# A minibinder against IrtA, side chain by side chain

Let us begin with an aspartate. It sat on a strand of the target, a charged residue sharing a binding surface with a phenylalanine and a valine. That target was the FAD-binding FR-type domain of IrtA, the mycobactin import ATP-binding/permease protein of Mycobacterium tuberculosis. Every structure and binding effect here was predicted, and none was measured.

The target sequence: ARDHTATVIETISIAPHFVRVRMVSPTLFQDAEAEPAAWLRFWFPDPNGSNTEFQRAYTISEADPAAGRFAVDVVLHDPAGPASSWARTVKPGATIAVMSLMGSSRFD

The starting design, an 80-residue minibinder: SKREKAIEQAAKASMLLFKVHGGNPKAQKNALENLLEDGMSKKEVMKVLKKIRKAARKKGDKSLEKAAKDAIAILKKMPN

The two are predicted to dock like this:
């Protein structure tokens, strides 16, 4: 699988403990189309600061493939996992590694 | 307990996520998997979902009862 870089555009609070993270990637949609069930894995940094990264899967909530834009929705829970920790503090311009889109019939 | 309350909040948020995604079971599966990977046990999450379902049934909240039922079904299929 190929790794892509996604850059955070903004975070939006949808509800208590529930944020939408809008991102852009110039490469994510080059080899795949966004379909309603599409999902991808993120490589989240260790909130404790080690070099370990944690892979977590998220379903796309918004997609604009022509602009390379997409969004995922993150549940904020306590005790926080890597994704919750990242989503609480991430700012526009931050980057994160993501894997290729999954869950499309094109990948079967 | 404090831990049980936190798991209840996470489970409710995952059910809201499921609704926001138009009832897409992949979205619910991913949300539940993330909770387990972050250290909540399948047993703990199952207990909380059953509690939510029972309370929703008692109050006649058919939408919440169905959401909890769907989450339980997905969680049952996941490894421990």
């Amino acid at each position: 699988a190929r790794d892509h870089t996604a850059t955070v555009i903004e975070t939006i609070s949808i509800a208590p403990h529930f944020v939408r993270v809008r991102m852009v990637s110039p490469t994510l949609f080059q080899d795949a189309e966004a379909e309603p069930a599409a999902w991808l894995r993120f490589w989240f940094p260790d909130p404790n600061g080690s070099n370990t990264e944690f892979q977590r899967a998220y379903t796309i909530s918004e997609a604009d493939p022509a602009a390379g834009r997409f969004a995922v929705d993150v549940v904020l829970h306590d005790p926080a996992g890597p994704a919750s920790s990242w989503a609480r503090t991430v700012k526009p311009g931050a980057t994160i590694a993501v894997m290729s889109l999954m869950g499309s019939s094109r990948f079967d | 307990s404090k831990r049980e309350k936190a798991i209840e909040q996470a489970a409710k948020a995952s059910m809201l996520l499921f609704k926001v995604h138009g009832g897409n079971p992949k979205a619910q599966k991913n949300a539940l998997e993330n909770l387990l990977e972050d250290g909540m046990s399948k047993k703990e999450v199952m207990k909380v979902l059953k509690k939510i379902r029972k309370a929703a049934r008692k109050k006649g909240d058919k939408s919440l009862e169905k959401a909890a039922k769907d989450a339980i079904a997905i969680l049952k299929k996941m490894p421990n």

The binder's first helix laid L16, L17 and V20 against the target's F18, with L17 and H21 meeting our aspartate, D73. Its second helix ran from the target's W39 to R56 and H77. Each variant was made from the running best and compared with it.

## The strands around W39 and D73

We start in the second helix with N30K, whose predicted effect was negative. The binder's asparagine had touched the target's A57 and hydrogen-bonded to T59. Lysine kept A57 and reached the target's W39, but gave up that bond, while the binder's K26 left W39 for the backbone of target R106. Perhaps a charged tip suited this partly aromatic patch poorly.

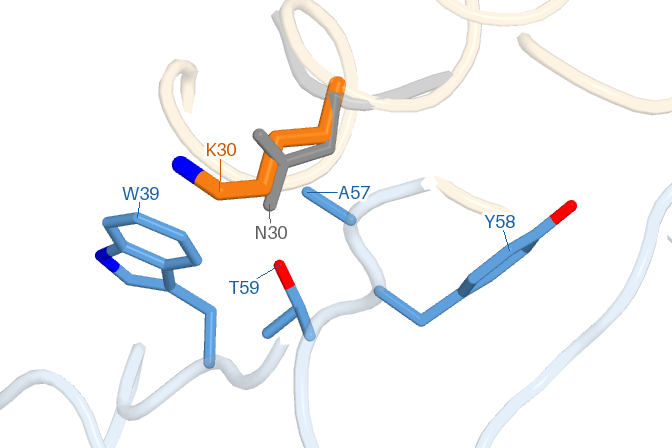
N30K, with the old side chain in gray, the new one in orange, and the target's W39, A57, Y58 and T59 in blue. In every panel, a dashed line is a polar contact in that particular model; the discussion ignores those that don't recur across predictions.

In the first helix, H21Q left predicted binding about the same. Like histidine, glutamine rested against the target's T59 and S61 and hydrogen-bonded to D73, so an amide apparently could stand in for the ring. The starting design remained the running best.

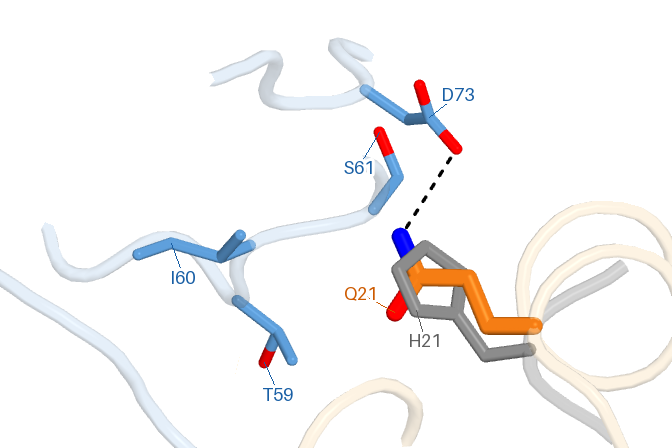
H21Q beside the target's T59, S61 and D73.

Back at position 30, N30F was predicted to bind better and became the running best. Phenylalanine gave up the hydrogen bond to the target's T59, kept A57, and added W39 and Y58. The binder's N34 and E37 also lost backbone-mediated hydrogen bonds to the target. Placing a ring among aromatic neighbours seems to have outweighed those polar losses.

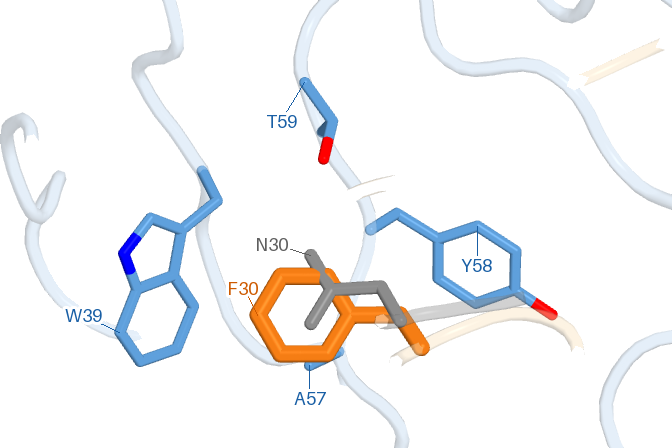
N30F with the target's W39, A57, Y58 and T59.

With L17E, the predicted effect was strongly negative. Leucine had touched the target's F18 and D73, whereas glutamate kept only F18. The binder's V20 also came away from F18, and its H21 lost the bond to D73. A carboxylate is costly to strip of water, and this one was probably repelled by the aspartate as well.

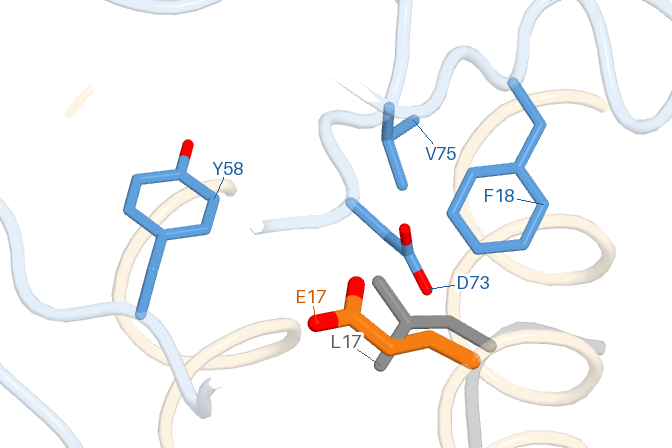
L17E near the target's F18, Y58, D73 and V75.

## The second helix at R56 and H77

S14L+N34I+E37K+D38S was far less likely to bind, by the model, and could not be placed reliably on the target. Previously, the binder's N34 had hydrogen-bonded to target Y58, and its E37 and D38 had formed salt bridges with target R56. Removing those acids and facing an arginine with a lysine was a plausible cause, though no mutation was isolated.

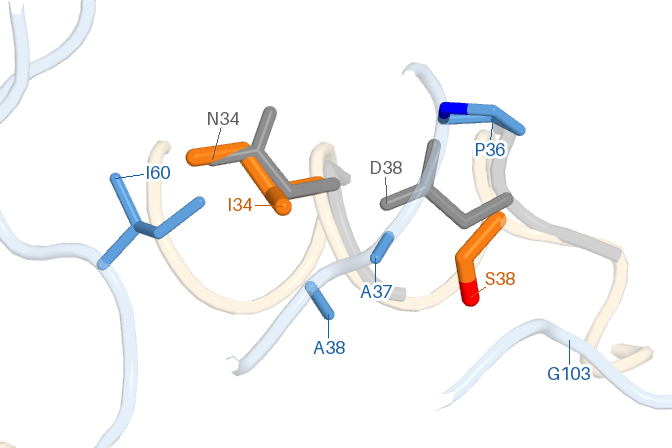
D38S and N34I, with the old binder laid onto the new pose near the target's P36, A37, A38 and I60.

L16I+H21K+N34W+D38L was predicted to bind much worse, again without a trustworthy arrangement. It replaced side chains that had hydrogen-bonded to the target's D73, Y58 and H77, and removed an acid from beside R56. Both this variant and the previous one altered the binder's N34 and D38, which suggested that the pair mattered without proving it.

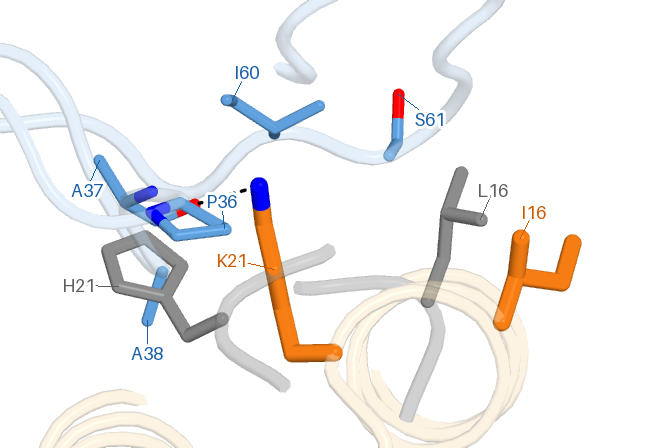
H21K and L16I, with the old binder overlaid on the new pose by the target's P36, A37, I60 and S61.

## The polar patch at T59 and its neighbours

K5S+A13D+H21E had a positive predicted effect, and all three mutations were carried forward. Binder position 5 had no lasting contact before or after, and D13 lay against the target's V75 as alanine had. The binder's E21 traded histidine's hydrogen bond with target D73 for one with T59, while sitting close to D73's like charge. Meanwhile, binder L17 gained target V75, F30 gained T59, and M40 gained P79. The fit may have tightened overall, but this variant alone could not assign the credit.

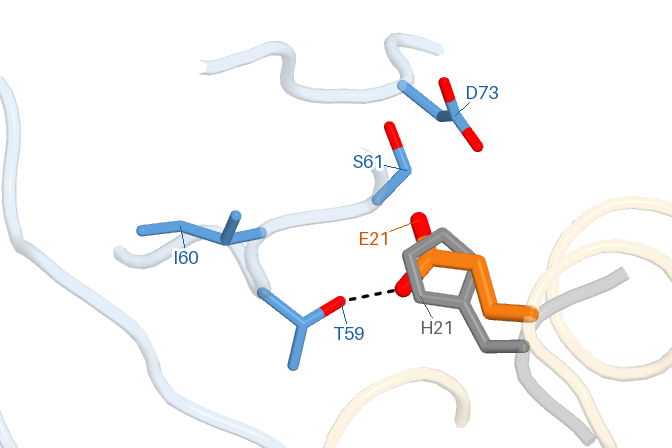
H21E among the target's T59, S61 and D73.

Then came E21Q by itself, which was predicted to bind worse. Glutamine hydrogen-bonded to both T59 and D73 on the target and removed the meeting of like charges, although it no longer nestled against S61 and D73. You might have expected that trade to help, and the contacts did not readily explain why it hurt. It did show that the model preferred glutamate here.

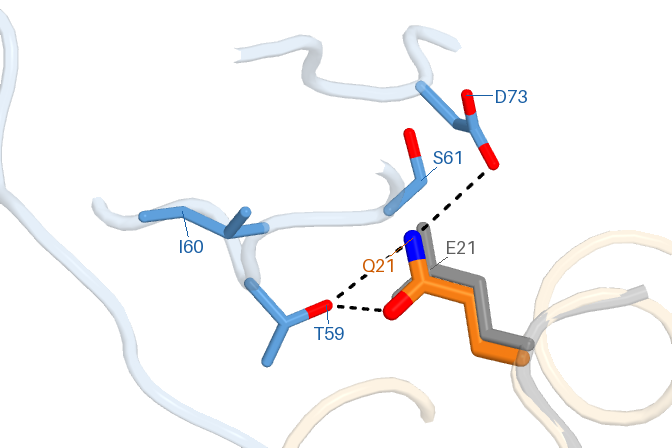
E21Q facing the target's T59, S61 and D73.

For S14L+F30K+D38G+A68V, the predicted effect was large and negative, and no dependable complex emerged. The binder lost the ring that had spanned the target's W39, A57, Y58 and T59, along with the acid that had joined R56 and H77. Glycine may also have loosened the helix. Binder positions 14 and 68 had made little or no contact, so they were less obvious suspects.

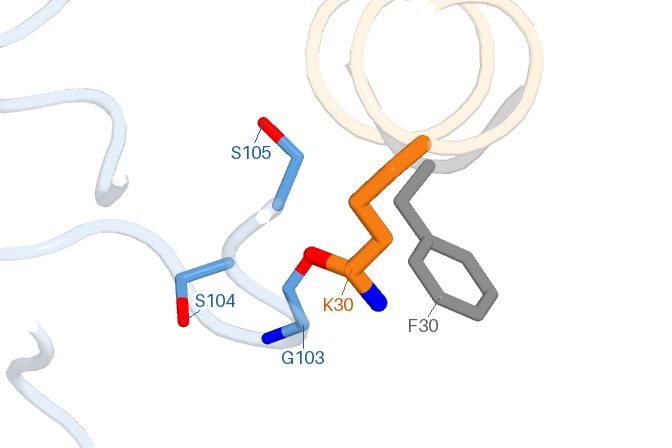
F30K, with the old binder superposed on the new pose beside the target's G103, S104 and S105.

## The first helix, from the D78 loop to F18

A6R+S14I+K77S made no appreciable difference to predicted binding and was not kept. Arginine added a salt bridge to the target's D78, which alanine had merely touched. The binder's I14 only grazed target V75, as serine had, and its position 77 stayed clear of the interface. Contacts lost by the binder's L17, E21 and M40 may have offset the new bridge.

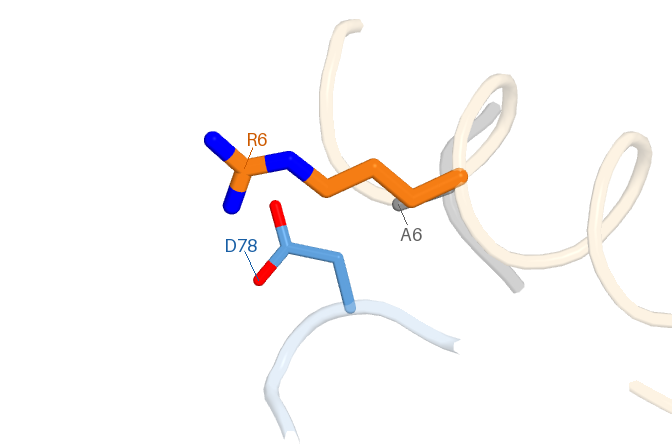
A6R next to the target's D78.

By the model, D13S+L17Y+E21L+N34W was much less likely to bind, and its position on the target was uncertain. Tyrosine may have been too bulky for leucine's place among the target's F18, D73 and V75. The side chains that had bonded to target T59 and Y58 were replaced too, so several explanations remained open.

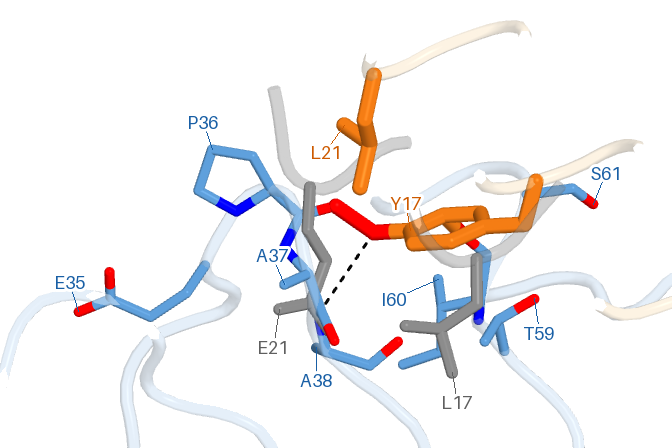
L17Y and E21L, with the old binder laid onto the new pose near the target's P36, A37, T59 and S61.

With S1Q+A6R+K77S, predicted binding was essentially unchanged, and the running best stayed. This time arginine touched the target's D78 without a salt bridge, and the other mutations made no steady contact. The binder's Q9 and D13 reached target H17, and its N24 reached target F107, all without evident benefit.

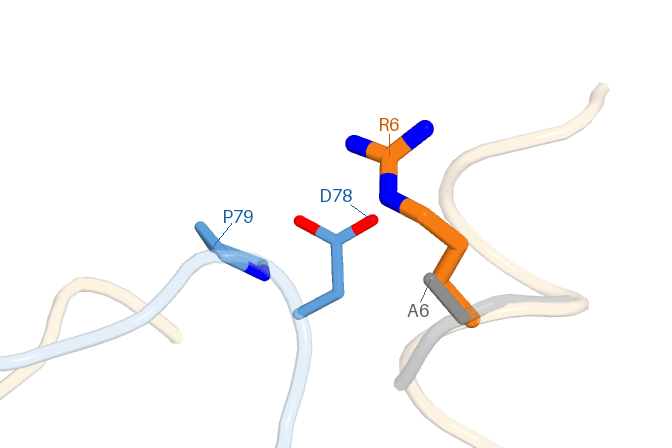
A6R with the target's D78 and P79.

R3E+S5E+E21Q was predicted to bind worse. Binder position 3 lost a faint contact with the target's P79, as M40 lost a firmer one, and position 5 remained uninvolved. Glutamine again bonded to target T59 and D73. Since E21Q alone had been unfavourable, it may have been enough to account for this result.

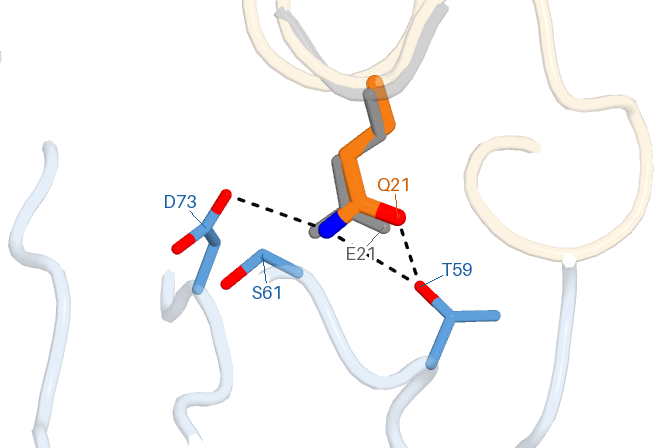
E21Q alongside the target's T59, S61 and D73.

The predicted effect of S14I+L17M+E21I+F30N was sharply negative, leaving no credible binding geometry. Restoring asparagine took the aromatic ring away from the target's W39 and Y58, and isoleucine's side chain could not replace glutamate's bond to T59. Either loss could have contributed.

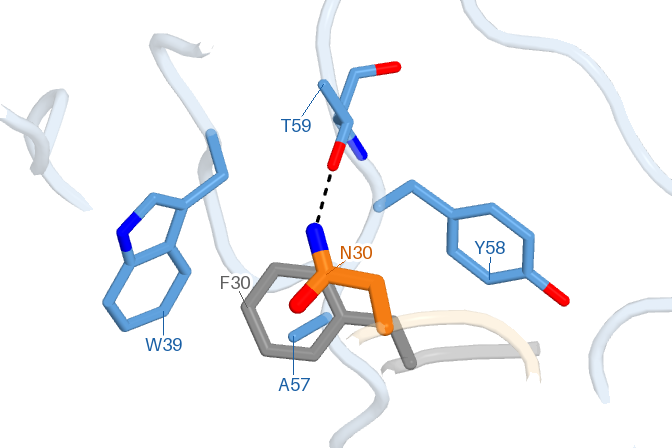
F30N with the target's W39, A57, Y58 and T59.

L17E returned, now with the binder's D13 and E21 in place, and was predicted to bind far worse. Glutamate still touched the target's F18 and V75 but lost D73. Along the helix, binder D13 lost target V75, L16 lost F18, and E21 lost its bond to T59. In both backgrounds, then, an acid at position 17 appeared to unsettle its neighbours.

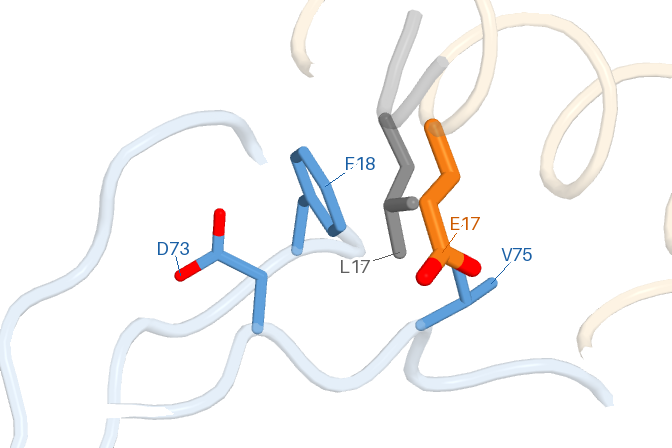
L17E among the target's F18, D73 and V75.

S1Q+A6R+S14I+Q28L was slightly more likely to bind, by the model, and became the running best. The binder's R6 formed a salt bridge with target D78, its I14 brushed target V75, and its Q1 and L28 had no persistent contacts. The bridge is a tempting explanation, but it had appeared before without a gain. Only Q28L was previously untried, yet the combination was also new, so the source of this small improvement stayed unclear.

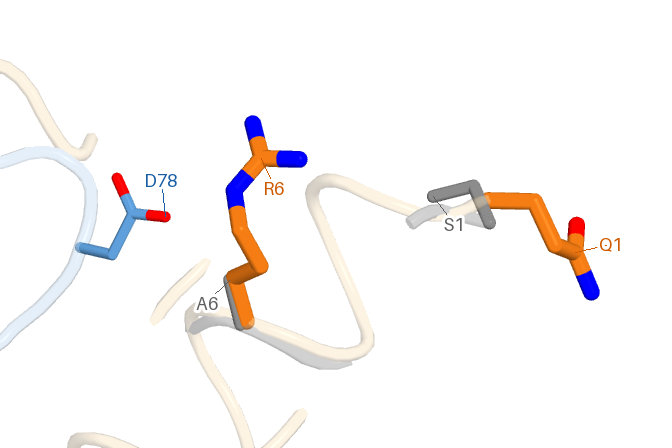
A6R and S1Q, shown with the target's D78.

## Both helices across the strands

R6K+L17M+E21I had a strongly negative predicted effect. Lysine preserved the salt bridge to the target's D78, and methionine kept F18 and V75 while losing D73. Isoleucine made no stable contact where glutamate had engaged target T59 and D73. The binder's A10, D13 and L16 also lost their packing, which suggested that the first helix had shifted.

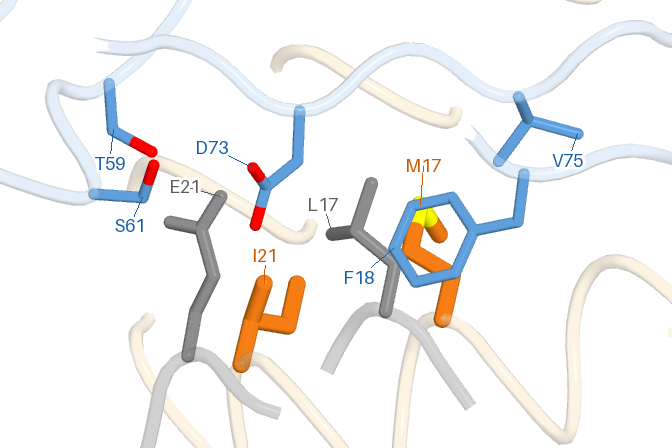
L17M and E21I with the target's F18, T59, S61, D73 and V75.

L17M+K26N+E37Y was predicted to bind about as well as the running best and was not adopted. Methionine retained only the target's F18, asparagine just skimmed W39, and tyrosine leaned on R56 without a salt bridge. Methionine was thus tolerated in this company, which pointed toward E21I as the likelier problem in the previous variant.

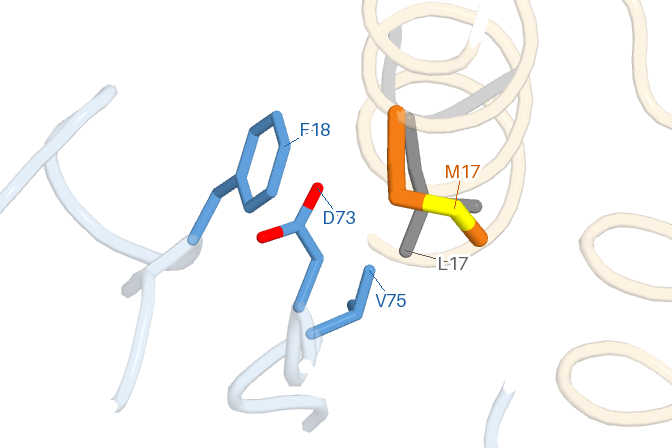
L17M beside the target's F18, D73 and V75.

E21I+F30K+E37A+M40L was far less likely to bind, by the model, which found no convincing placement. It removed the binder's hydrogen bond to target T59, its ring beside W39 and Y58, and a salt bridge to R56, and changed the side chain against H77 and P79. Earlier single mutations made binder positions 21 and 30 the leading suspects, though the effects could not be separated.

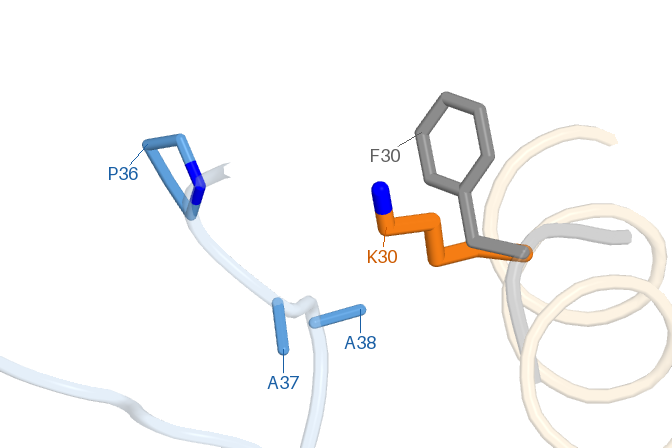
F30K, with the old binder overlaid on the new pose by the target's P36, A37 and A38.

## The whole interface

The overall best design carried S1Q+K5S+A6R+A13D+S14I+H21E+Q28L+N30F. It was predicted to bind far better than the starting design, with a confidently modelled interface.

Its sequence: QKRESRIEQAAKDIMLLFKVEGGNPKALKFALENLLEDGMSKKEVMKVLKKIRKAARKKGDKSLEKAAKDAIAILKKMPN

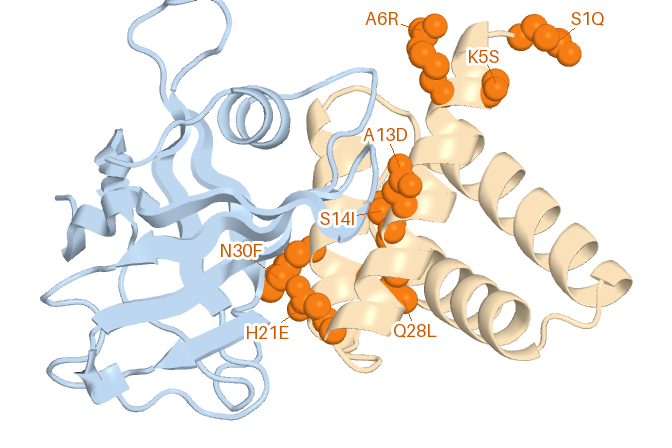
The final complex, with the target in pale blue, the binder in pale orange, and side chains that differ from the start as orange spheres.

So what did this target want from a binder? The clearest evidence concerned binder positions 30, 17 and 21. The predictions favored phenylalanine at 30, against the target's W39, A57, Y58 and T59. At 17 they favored leucine, beside target F18 and V75, with methionine tolerated in one combination. At 21 they favored glutamate, bonded to target T59, over glutamine, despite the nearby D73.

Around that core, the best design kept L16 and V20 against target F18, N34 bonded to target Y58, and D38 between target R56 and H77, although none was tested alone. Salt bridges from binder positions 6 and 37 seemed less decisive, since they could come or go with little predicted change.

Above all, the predictions favored keeping an acid out of binder position 17. More tentatively, because these mutations came in groups, they argued against a hydrophobic side chain at 21, giving up the ring at 30, or replacing the polar residues at 34 and 38.